# Fitting a nanobody to the strands of a lytic polysaccharide monooxygenase

Exposed β-strands pose an awkward chemical problem. Their backbone groups need precisely placed hydrogen-bond partners, while the side chains between them mix greasy patches with amides and carboxylates that are costly to bury unpaired. Here a nanobody (VHH) faces such a surface on a lytic polysaccharide monooxygenase from Pseudomonadota, possibly a single domain of the enzyme.

Target sequence: KIPVRADSIQIFKWEYSAVHATRRWNYFITRSGWDPAKPLTRAQFDEKPFCTIQNDGQPYWKFNLKPAQPTIHQCQLPDRTGYQVILAVWEVADTQMGFYQIVDTHFTDTKGSPVMSPF

Starting nanobody: QVQLQESGGGLVQPGGSLRLSCAASGSISSTNSWGWYRQAPGKQRELVAAISRRGSALYADSVKGRFTISRDNAKNTVYLQMNSLKPEDTAVYYCTAQLREDNIMYWGQGTQVTVSS

The predicted pose of the binder on its target:
């Protein structure tokens, strides 16, 4: 489990084996009252992401939709305690494909890891 | 609708200072976090600094001790104080804001910073 501080900035790093034109990245976190003893289904996560980075919001005038390698995002973490799971979703622009990663975390009052690599 | 506008860029000699500002306008209720990124010609965009909703700051190693990020919530504005500037700091600097309303990261248009003798 990766330690994190509640209500802090978390750095997410994507290191791609193959870069694809990208629509967006979404980050979801488990609901405050989720049950880790039950299957980890989408119902265990907040419906809305706590952080979204969209390619249409990037400096599009520089390049097409392909992201930088590596891709670095900062995201404000929501209030949580204890064991939580982050679902990081990379949505490719030219298909309906998405790549996702699950990150097990532990929210603490001490300094957490500054970088997560969902890929 | 939501617009971020950077200002304060320019030409400065090595060792000099600049202060970047970025104001958010449009239909804005509140902001979770702000960030500054930069991109030099021929290089990948990199995170320079970020500041949380409550004011905790993060910095890239290359700028620690020289740059300071701060925010003014009343003005929906973020600042980047850049001291002891070096030629390798030359880049287009972009501000970002993650809005509390939708958690989407918005980007400014960028401002050029050039450090040259």
């Amino acid at each position: 489990k990766i330690p994190v501080r509640a209500d802090s900035i978390q750095i997410f790093k994507w290191e791609y084996s193959a870069v694809h034109a990208t629509r967006r990245w979404n980050y979801f976190i488990t609901r405050s009252g989720w049950d880790p003893a039950k299957p980890l289904t989408r119902a265990q996560f907040d419906e809305k992401p706590f952080c979204t980075i969209q390619n249409d919001g990037q400096p599009y005038w520089k390049f097409n939709l392909k992201p930088a390698q590596p891709t670095i995002h900062q995201c404000q973490l929501p209030d949580r305690t204890g064991y939580q799971v982050i679902l990081a979703v990379w949505e490719v622009a030219d298909t309906q494909m998405g790549f996702y990663q699950i990150v097990d975390t532990h929210f603490t009052d001490t300094k957490g890891s500054p970088v997560m690599s969902p890929f | 609708q939501v617009q971020l506008q950077e200002s304060g860029g320019g030409l400065v000699q090595p060792g000099g200072s600049l202060r970047l500002s970025c104001a958010a306008s449009g239909s804005i209720s509140s902001t979770n976090s702000w960030g500054w990124y930069r991109q030099a010609p021929g290089k990948q965009r990199e995170l320079v600094a970020a500041i949380s909703r409550r004011g905790s700051a993060l910095y890239a190693d290359s700028v620690k001790g020289r740059f300071t990020i701060s925010r003014d919530n009343a003005k929906n504005t973020v600042y980047l104080q850049m001291n002891s500037l070096k030629p390798e700091d030359t880049a287009v600097y972009y501000c970002t804001a993650q809005l509390r309303e939708d958690n989407i990261m918005y980007w400014g248009q960028g401002t050029q910073v050039t450090v040259s003798s």

Every structure and outcome below is a model's prediction, and none has been checked by experiment. Numbering runs sequentially along each chain rather than by an antibody scheme. Each mutant is made from, and compared with, the best design so far, which I call the working design.

## R53G/T96D/I104L

The binder's Arg53, in CDR2, hydrogen-bonds through its backbone to target Gln76. In CDR3, Thr96 hydrogen-bonds to target Gln74, and Ile104 rests against target Thr52 and Gln54.

Introducing R53G/T96D/I104L sharply decreases the predicted affinity, and the starting design stays. The model finds no reliable pose. A looser CDR2 or a carboxylate buried near Gln74 could be responsible, but the changes cannot be separated.

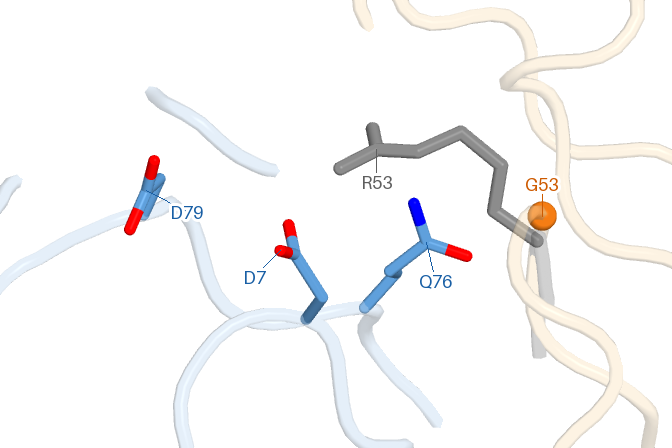
R53G near target Asp7, Gln76 and Asp79, with the old side chain gray, the new residue orange and target residues blue. Dashes in these pictures mark polar contacts in a single prediction; the text follows the consensus of the predictions, so the two can differ.

## I51L/S52Y/L58I

These changes all fall in CDR2. Ile51 grazes target Ile9, Ser52 sits against it, and Leu58 covers both Ile9 and Ile11.

The I51L/S52Y/L58I variant, modelled with the target, appears a far weaker binder and is dropped. It does not dock convincingly. A phenol ring replacing a small serine may crowd Ile9, though either accompanying change could contribute.

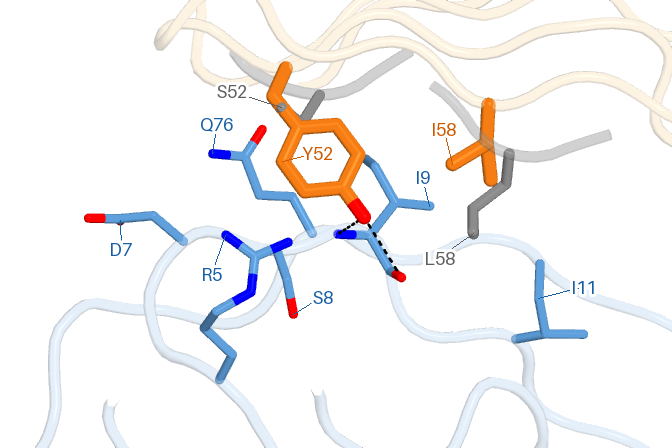
S52Y and L58I beside target Asp7, Ser8, Ile9 and Ile11.

## M105W

Met105 in CDR3 pairs its backbone with target Thr52 and lays its side chain on target Ile53 and Gln74.

After M105W, the predicted affinity is lower, so methionine stays. Tryptophan keeps those contacts and adds a hydrogen bond to the Gln74 backbone. However, binder Tyr37 and Thr96 lose their bonds to Gln74, and binder Gln98 loses its bond to target Gln76. In this setting, the rigid indole seems to displace its polar neighbours.

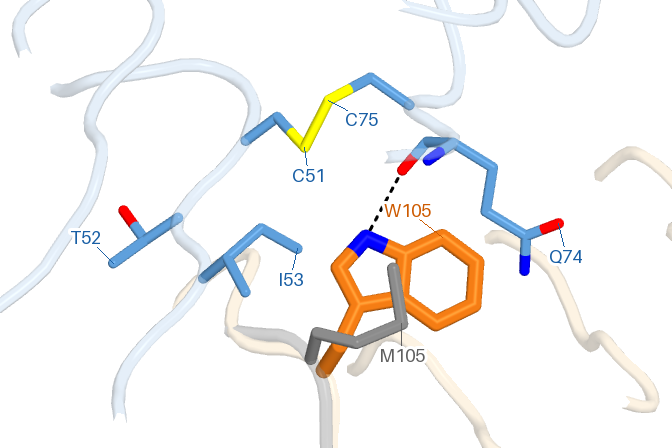
M105W among target Thr52, Ile53 and Gln74.

## Y59W

Tyr59, at the end of the binder's CDR2, makes no lasting contact with the target.

When introduced into this binder, Y59W improves predicted binding, and the mutant becomes the working design. Trp59 lies on target Met116, Ser117 and Pro118, and its backbone pairs with Ser117 and Phe119. Binder Ser56 now engages target Val115 and binder Leu47 reaches Phe119, although Tyr37 loses its bond to the Gln74 backbone. Tyrosine has the same backbone groups, so I infer that the broader indole holds the target's C-terminal strand where pairing becomes possible.

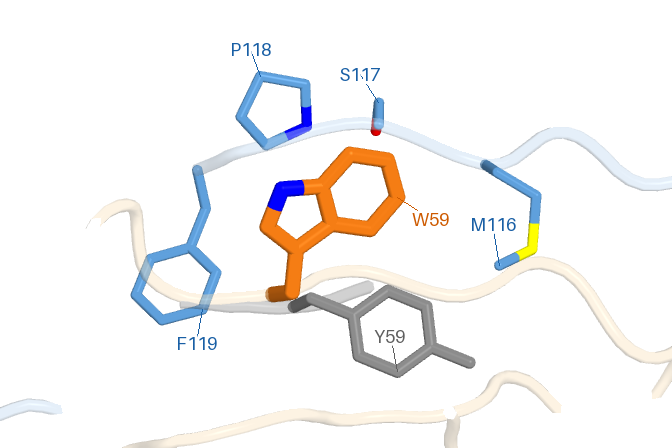
Y59W alongside target Met116, Ser117, Pro118 and Phe119.

## W34N

Trp34 in CDR1 only brushes target Gln74.

As a variant of the working design, W34N is predicted to bind about equally well, and it is not kept. Asparagine is just as marginal a contact, and binder Leu47 slips off Gln74. The interface seems to ask little of this side chain, although a tryptophan here may matter to the nanobody's own fold.

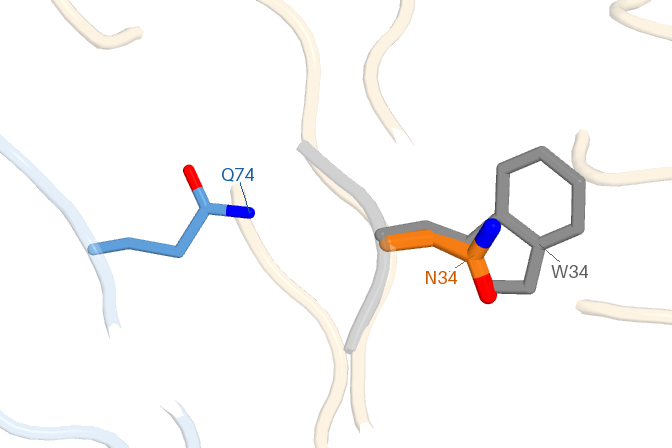
W34N near target Gln74.

## S52T

In the working design, binder Ser52 hydrogen-bonds to target Asp7 and nestles against Asp7 and Ile9.

Introducing S52T leaves the predicted affinity essentially unchanged, so serine stays. Threonine preserves the hydrogen bond and also touches target Ser8, while binder Ser56 reaches target Pro114. Binder Gln44, Leu47 and Ala50 lose contact with target Ala68, Ile72 and Gln74, respectively. An extra methyl apparently fits, with no net benefit.

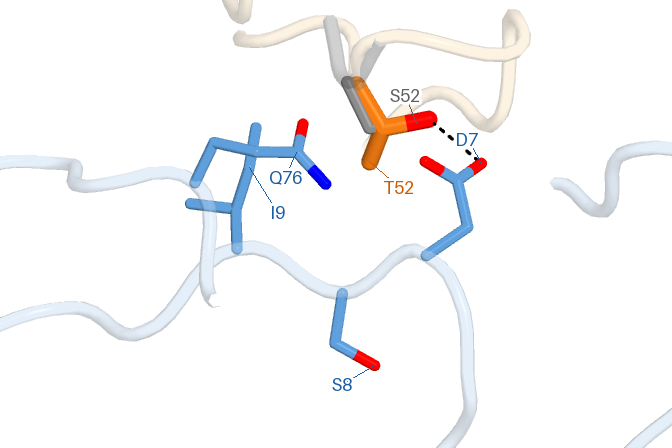
S52T beside target Asp7, Ser8, Ile9 and Gln76.

## N32L

Asn32 in CDR1 leans on target Gln76.

The N32L variant, modelled in the complex, appears a stronger binder and becomes the working design. Leucine leans on the same glutamine, and binder Leu47 loses contact with target Gln74, so the contacts do not explain the gain. Perhaps a hydrocarbon is cheaper to bury here than an unpaired amide.

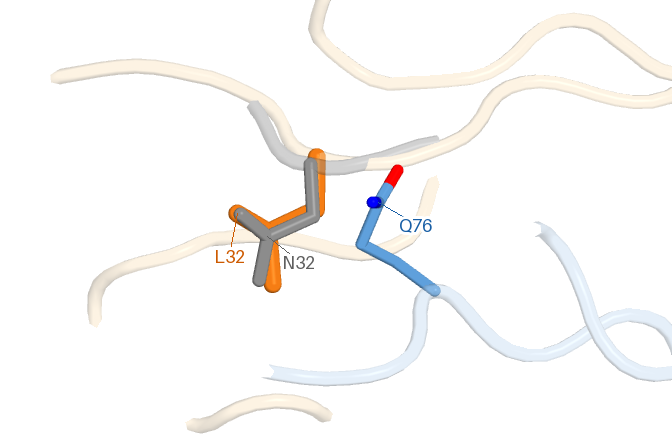
N32L next to target Gln76.

## S52A

This change removes the hydroxyl from binder Ser52, which bonds to target Asp7 and sits against Ile9.

After S52A, the computed affinity is about the same, and serine is retained. Alanine touches target Ser8 and Ile9, but the bond to Asp7 goes, as does a backbone bond from binder Arg54 to Asp7. Since serine, threonine and alanine perform alike, small size probably matters more than the hydroxyl.

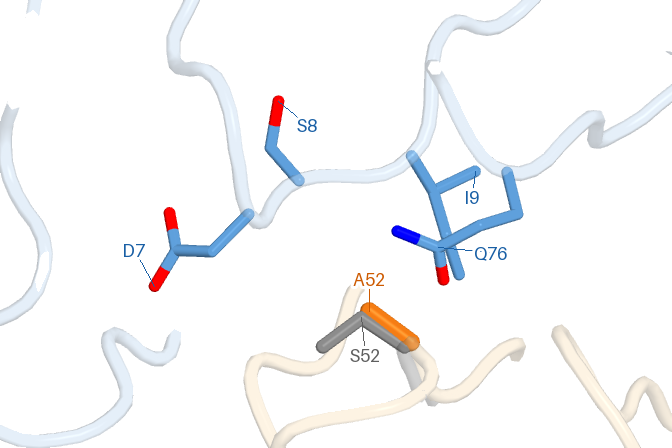
S52A with target Asp7, Ser8, Ile9 and Gln76.

## N103G

Asn103 in CDR3 hydrogen-bonds to the backbone of target Pro49, lies against Phe50 and pairs its own backbone with Thr52.

When introduced into the working design, N103G impairs predicted binding and is discarded. Only the backbone pairing survives, and binder Ile104 loses contact with target Gln54. The asparagine side chain probably fastens this end of the paired strand, which glycine would leave more mobile.

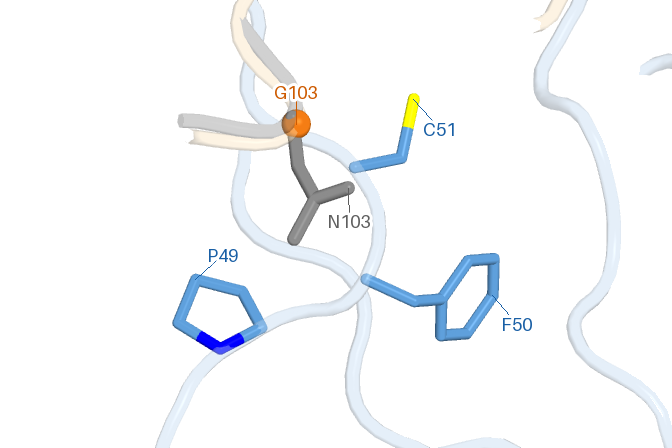
N103G beside target Pro49, Phe50 and Cys51.

## T96S

Binder Thr96, at the base of CDR3, hydrogen-bonds to target Gln74.

As a variant of the working design, T96S is an equally effective binder in the model, and threonine stays. Serine keeps the bond. Binder Ser33 also bonds to Gln74 and Arg53 settles against target Gln76, while Gln44 leaves target Ala68. The hydroxyl seems to be the useful part, and the methyl dispensable.

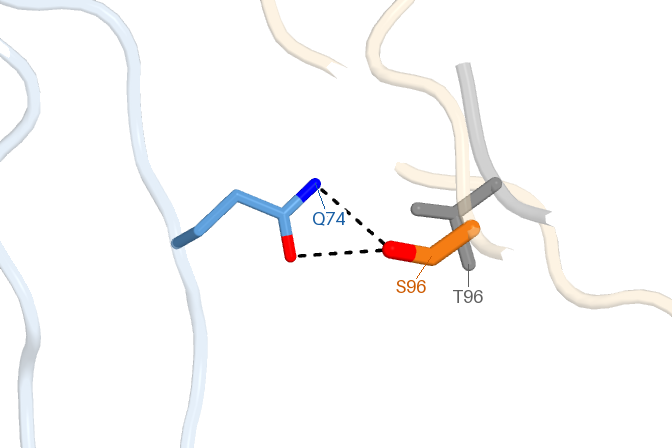
T96S facing target Gln74.

## I28G/L58I/W59Y

Ile28 in CDR1 has no persistent target contact. Binder Leu58 spans target Ile9, Ile11, Ser117 and Phe119, while Trp59 lies along the stretch from Met116 to Phe119.

Introducing I28G/L58I/W59Y decreases the predicted affinity, and the working design stands. Gly28 remains off the interface, Ile58 retains only Ile9 and Ile11, and Tyr59 disengages. Binder Arg53 gains a salt bridge to target Asp7, but Ser33 loses target Ile9 and Leu47 loses Ile72 and Phe119. Given the earlier Y59W result, removing the indole is the likeliest cause, though it is not isolated here.

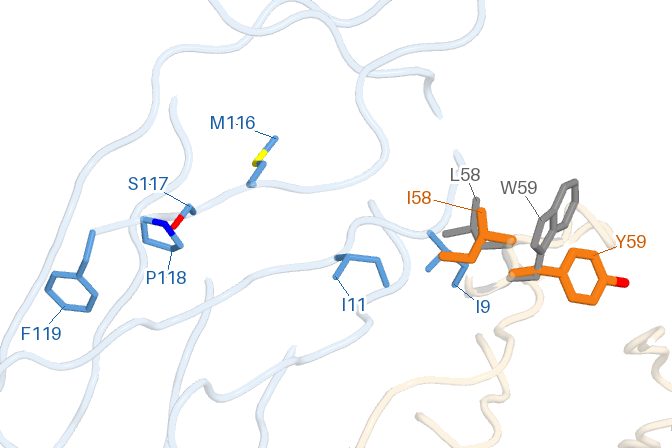
L58I and W59Y with target Ile9, Ile11 and Met116 through Phe119.

## G55L/L58F/N103D

Gly55 in CDR2 skims target Asp7 and Pro114. Binder Leu58 sits between the target's Ile9/Ile11 patch and its C-terminus, and Asn103 bonds to the backbone of target Pro49.

The G55L/L58F/N103D variant is modelled as a much weaker binder and is set aside. No credible complex emerges. Leucine may strain a glycine turn, phenylalanine may overfill its site, and aspartate cannot donate a side-chain hydrogen bond to a backbone carbonyl. Any of these might suffice.

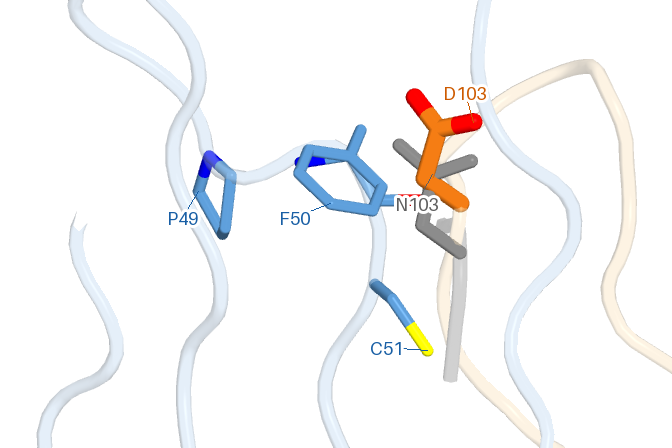
N103D near target Pro49, Phe50 and Cys51.

## G35K/S52H/A57L

Gly35 in CDR1 lies just within reach of target Gln74, and binder Ser52 bonds to target Asp7. Ala57 in CDR2 pairs its backbone with target Val115 and Ser117 and touches Met116.

After G35K/S52H/A57L, the predicted affinity is far lower, and nothing is carried forward. The model cannot place the binder with confidence. Each change enlarges a small residue close to the target, so crowding is plausible, though I cannot say where.

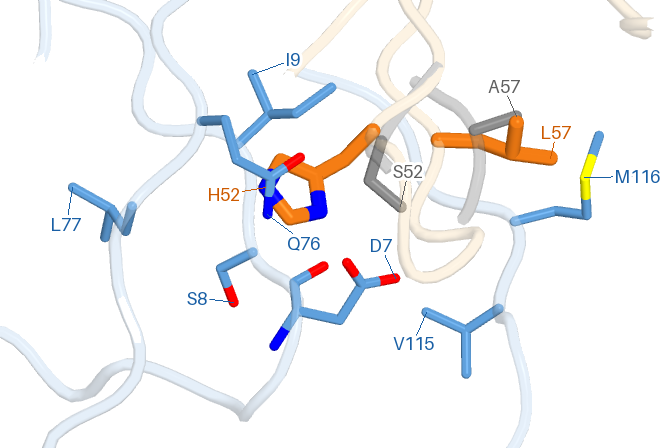
S52H and A57L overlaid on the working design's pose, near target Asp7, Ile9, Val115 and Met116.

## S33G/L58V/M105W

Ser33 in CDR1 touches target Ile9 and Gln76. Binder Leu58 contacts target Ile9, Ile11, Ser117 and Phe119, and Met105 lies on target Ile53 and Gln74.

When introduced together, S33G/L58V/M105W improve predicted binding, giving a new working design. Gly33 bonds through its backbone to Gln76, Val58 keeps all its predecessor's partners except Ser117, and Trp105 preserves methionine's contacts, including the pairing with target Thr52. Binder Tyr37 and Leu47 close on Gln74, and framework Arg45 forms a salt bridge with target Asp56. Binder Leu32 largely leaves Gln76, Leu47 leaves target Ile72, and the Ser52 bond to target Asp7 shifts to that residue's backbone.

M105W alone was unfavorable in the starting design. The smaller residues, or the earlier changes, may let the binder settle so that the indole fits, but no single change can take the credit.

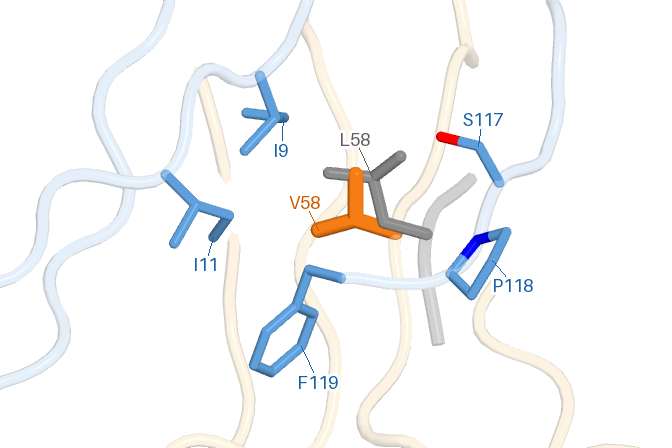
L58V among target Ile9, Ile11, Ser117 and Phe119.

## S52Y/A57Y/V58L

In CDR2, Ser52 bonds to the backbone of target Asp7 and touches Ser8 and Ile9. Binder Ala57 pairs with target Val115 and Ser117, and Val58 covers target Ile9, Ile11 and Phe119.

As a variant of the working design, S52Y/A57Y/V58L is predicted to be a far weaker binder and is not adopted. Its pose is unresolved. Leucine served at position 58 before, so suspicion falls on the tyrosines, which probably lack room.

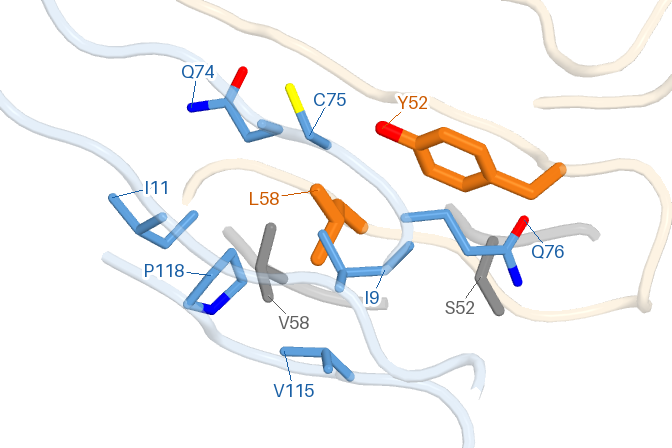
V58L and S52Y with target Ile9, Ile11, Gln76 and Val115.

## L32S/G33R/S56A

In CDR1, Leu32 now makes only glancing contact with target Gln76, to which the Gly33 backbone bonds. Ser56 in CDR2 rests on target Pro114 and Val115 and hydrogen-bonds to the Val115 backbone.

Introducing L32S/G33R/S56A greatly decreases the predicted affinity, leaving the working design in place. No dependable pose is found. Arginine may not fit where serine and glycine did, while the other changes undo the favorable N32L and remove a hydroxyl beside Val115. Their shares remain unknown.

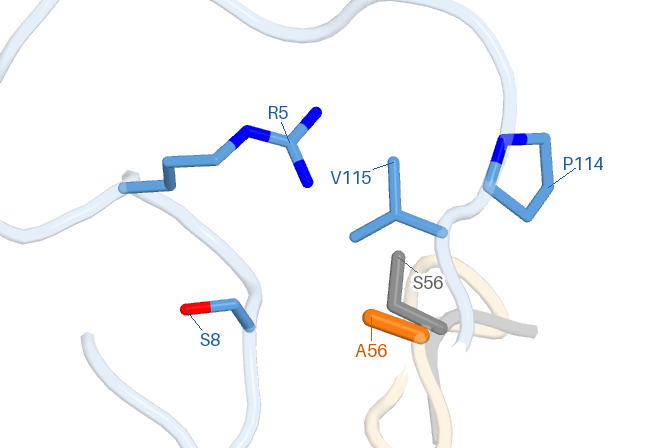
S56A overlaid on the working design's pose, near target Arg5, Ser8, Pro114 and Val115.

## What this target asks of a binder

The best design carries N32L/S33G/L58V/Y59W/M105W. It is predicted to bind far better than the starting nanobody, with a confidently modelled interface.

Final sequence: QVQLQESGGGLVQPGGSLRLSCAASGSISSTLGWGWYRQAPGKQRELVAAISRRGSAVWADSVKGRFTISRDNAKNTVYLQMNSLKPEDTAVYYCTAQLREDNIWYWGQGTQVTVSS

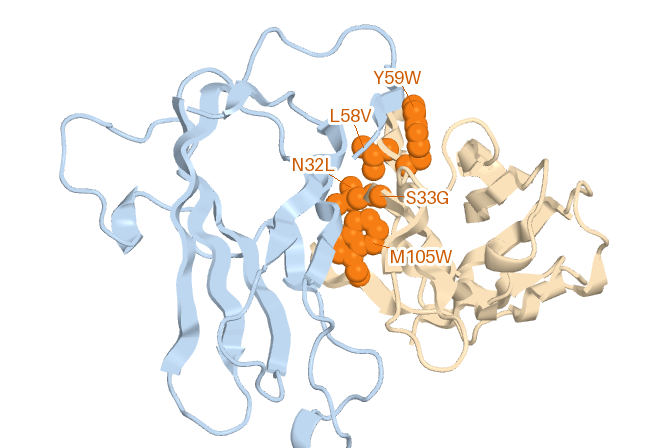
The whole final complex, with the target pale blue, the binder pale orange and side chains that differ from the start as orange spheres.

The predictions favor backbone pairing along two target strands, each supported by side chains. Binder Ala57 and Trp59 pair with the stretch from target Val115 to Phe119, and the indole at 59 is the best-supported single gain. Binder positions 103 and 105 pair with target Thr52. Asparagine is preferred to glycine at 103, while methionine or tryptophan suits 105 depending on its surroundings.

Between these strands, the models favor an aliphatic residue at binder position 58 over target Ile9 and Ile11, and serine, threonine or alanine at 52. Near target Gln74 and Gln76, they favor leucine at 32, a small residue at 33 and a small hydroxyl side chain at 96. Binder Arg53 and Arg54 meet the charge of target Asp7, and Arg45 meets Asp56, though these salt bridges are not tested alone.

The main thing to avoid appears to be bulk at the binder's small interface positions: 33, 35, 52, 55 and 57. Carboxylates at 96 and 103 are also suspect. These warnings all come from combined changes, and they are firmest at position 52, where every mutant carrying a ring is predicted to bind far worse.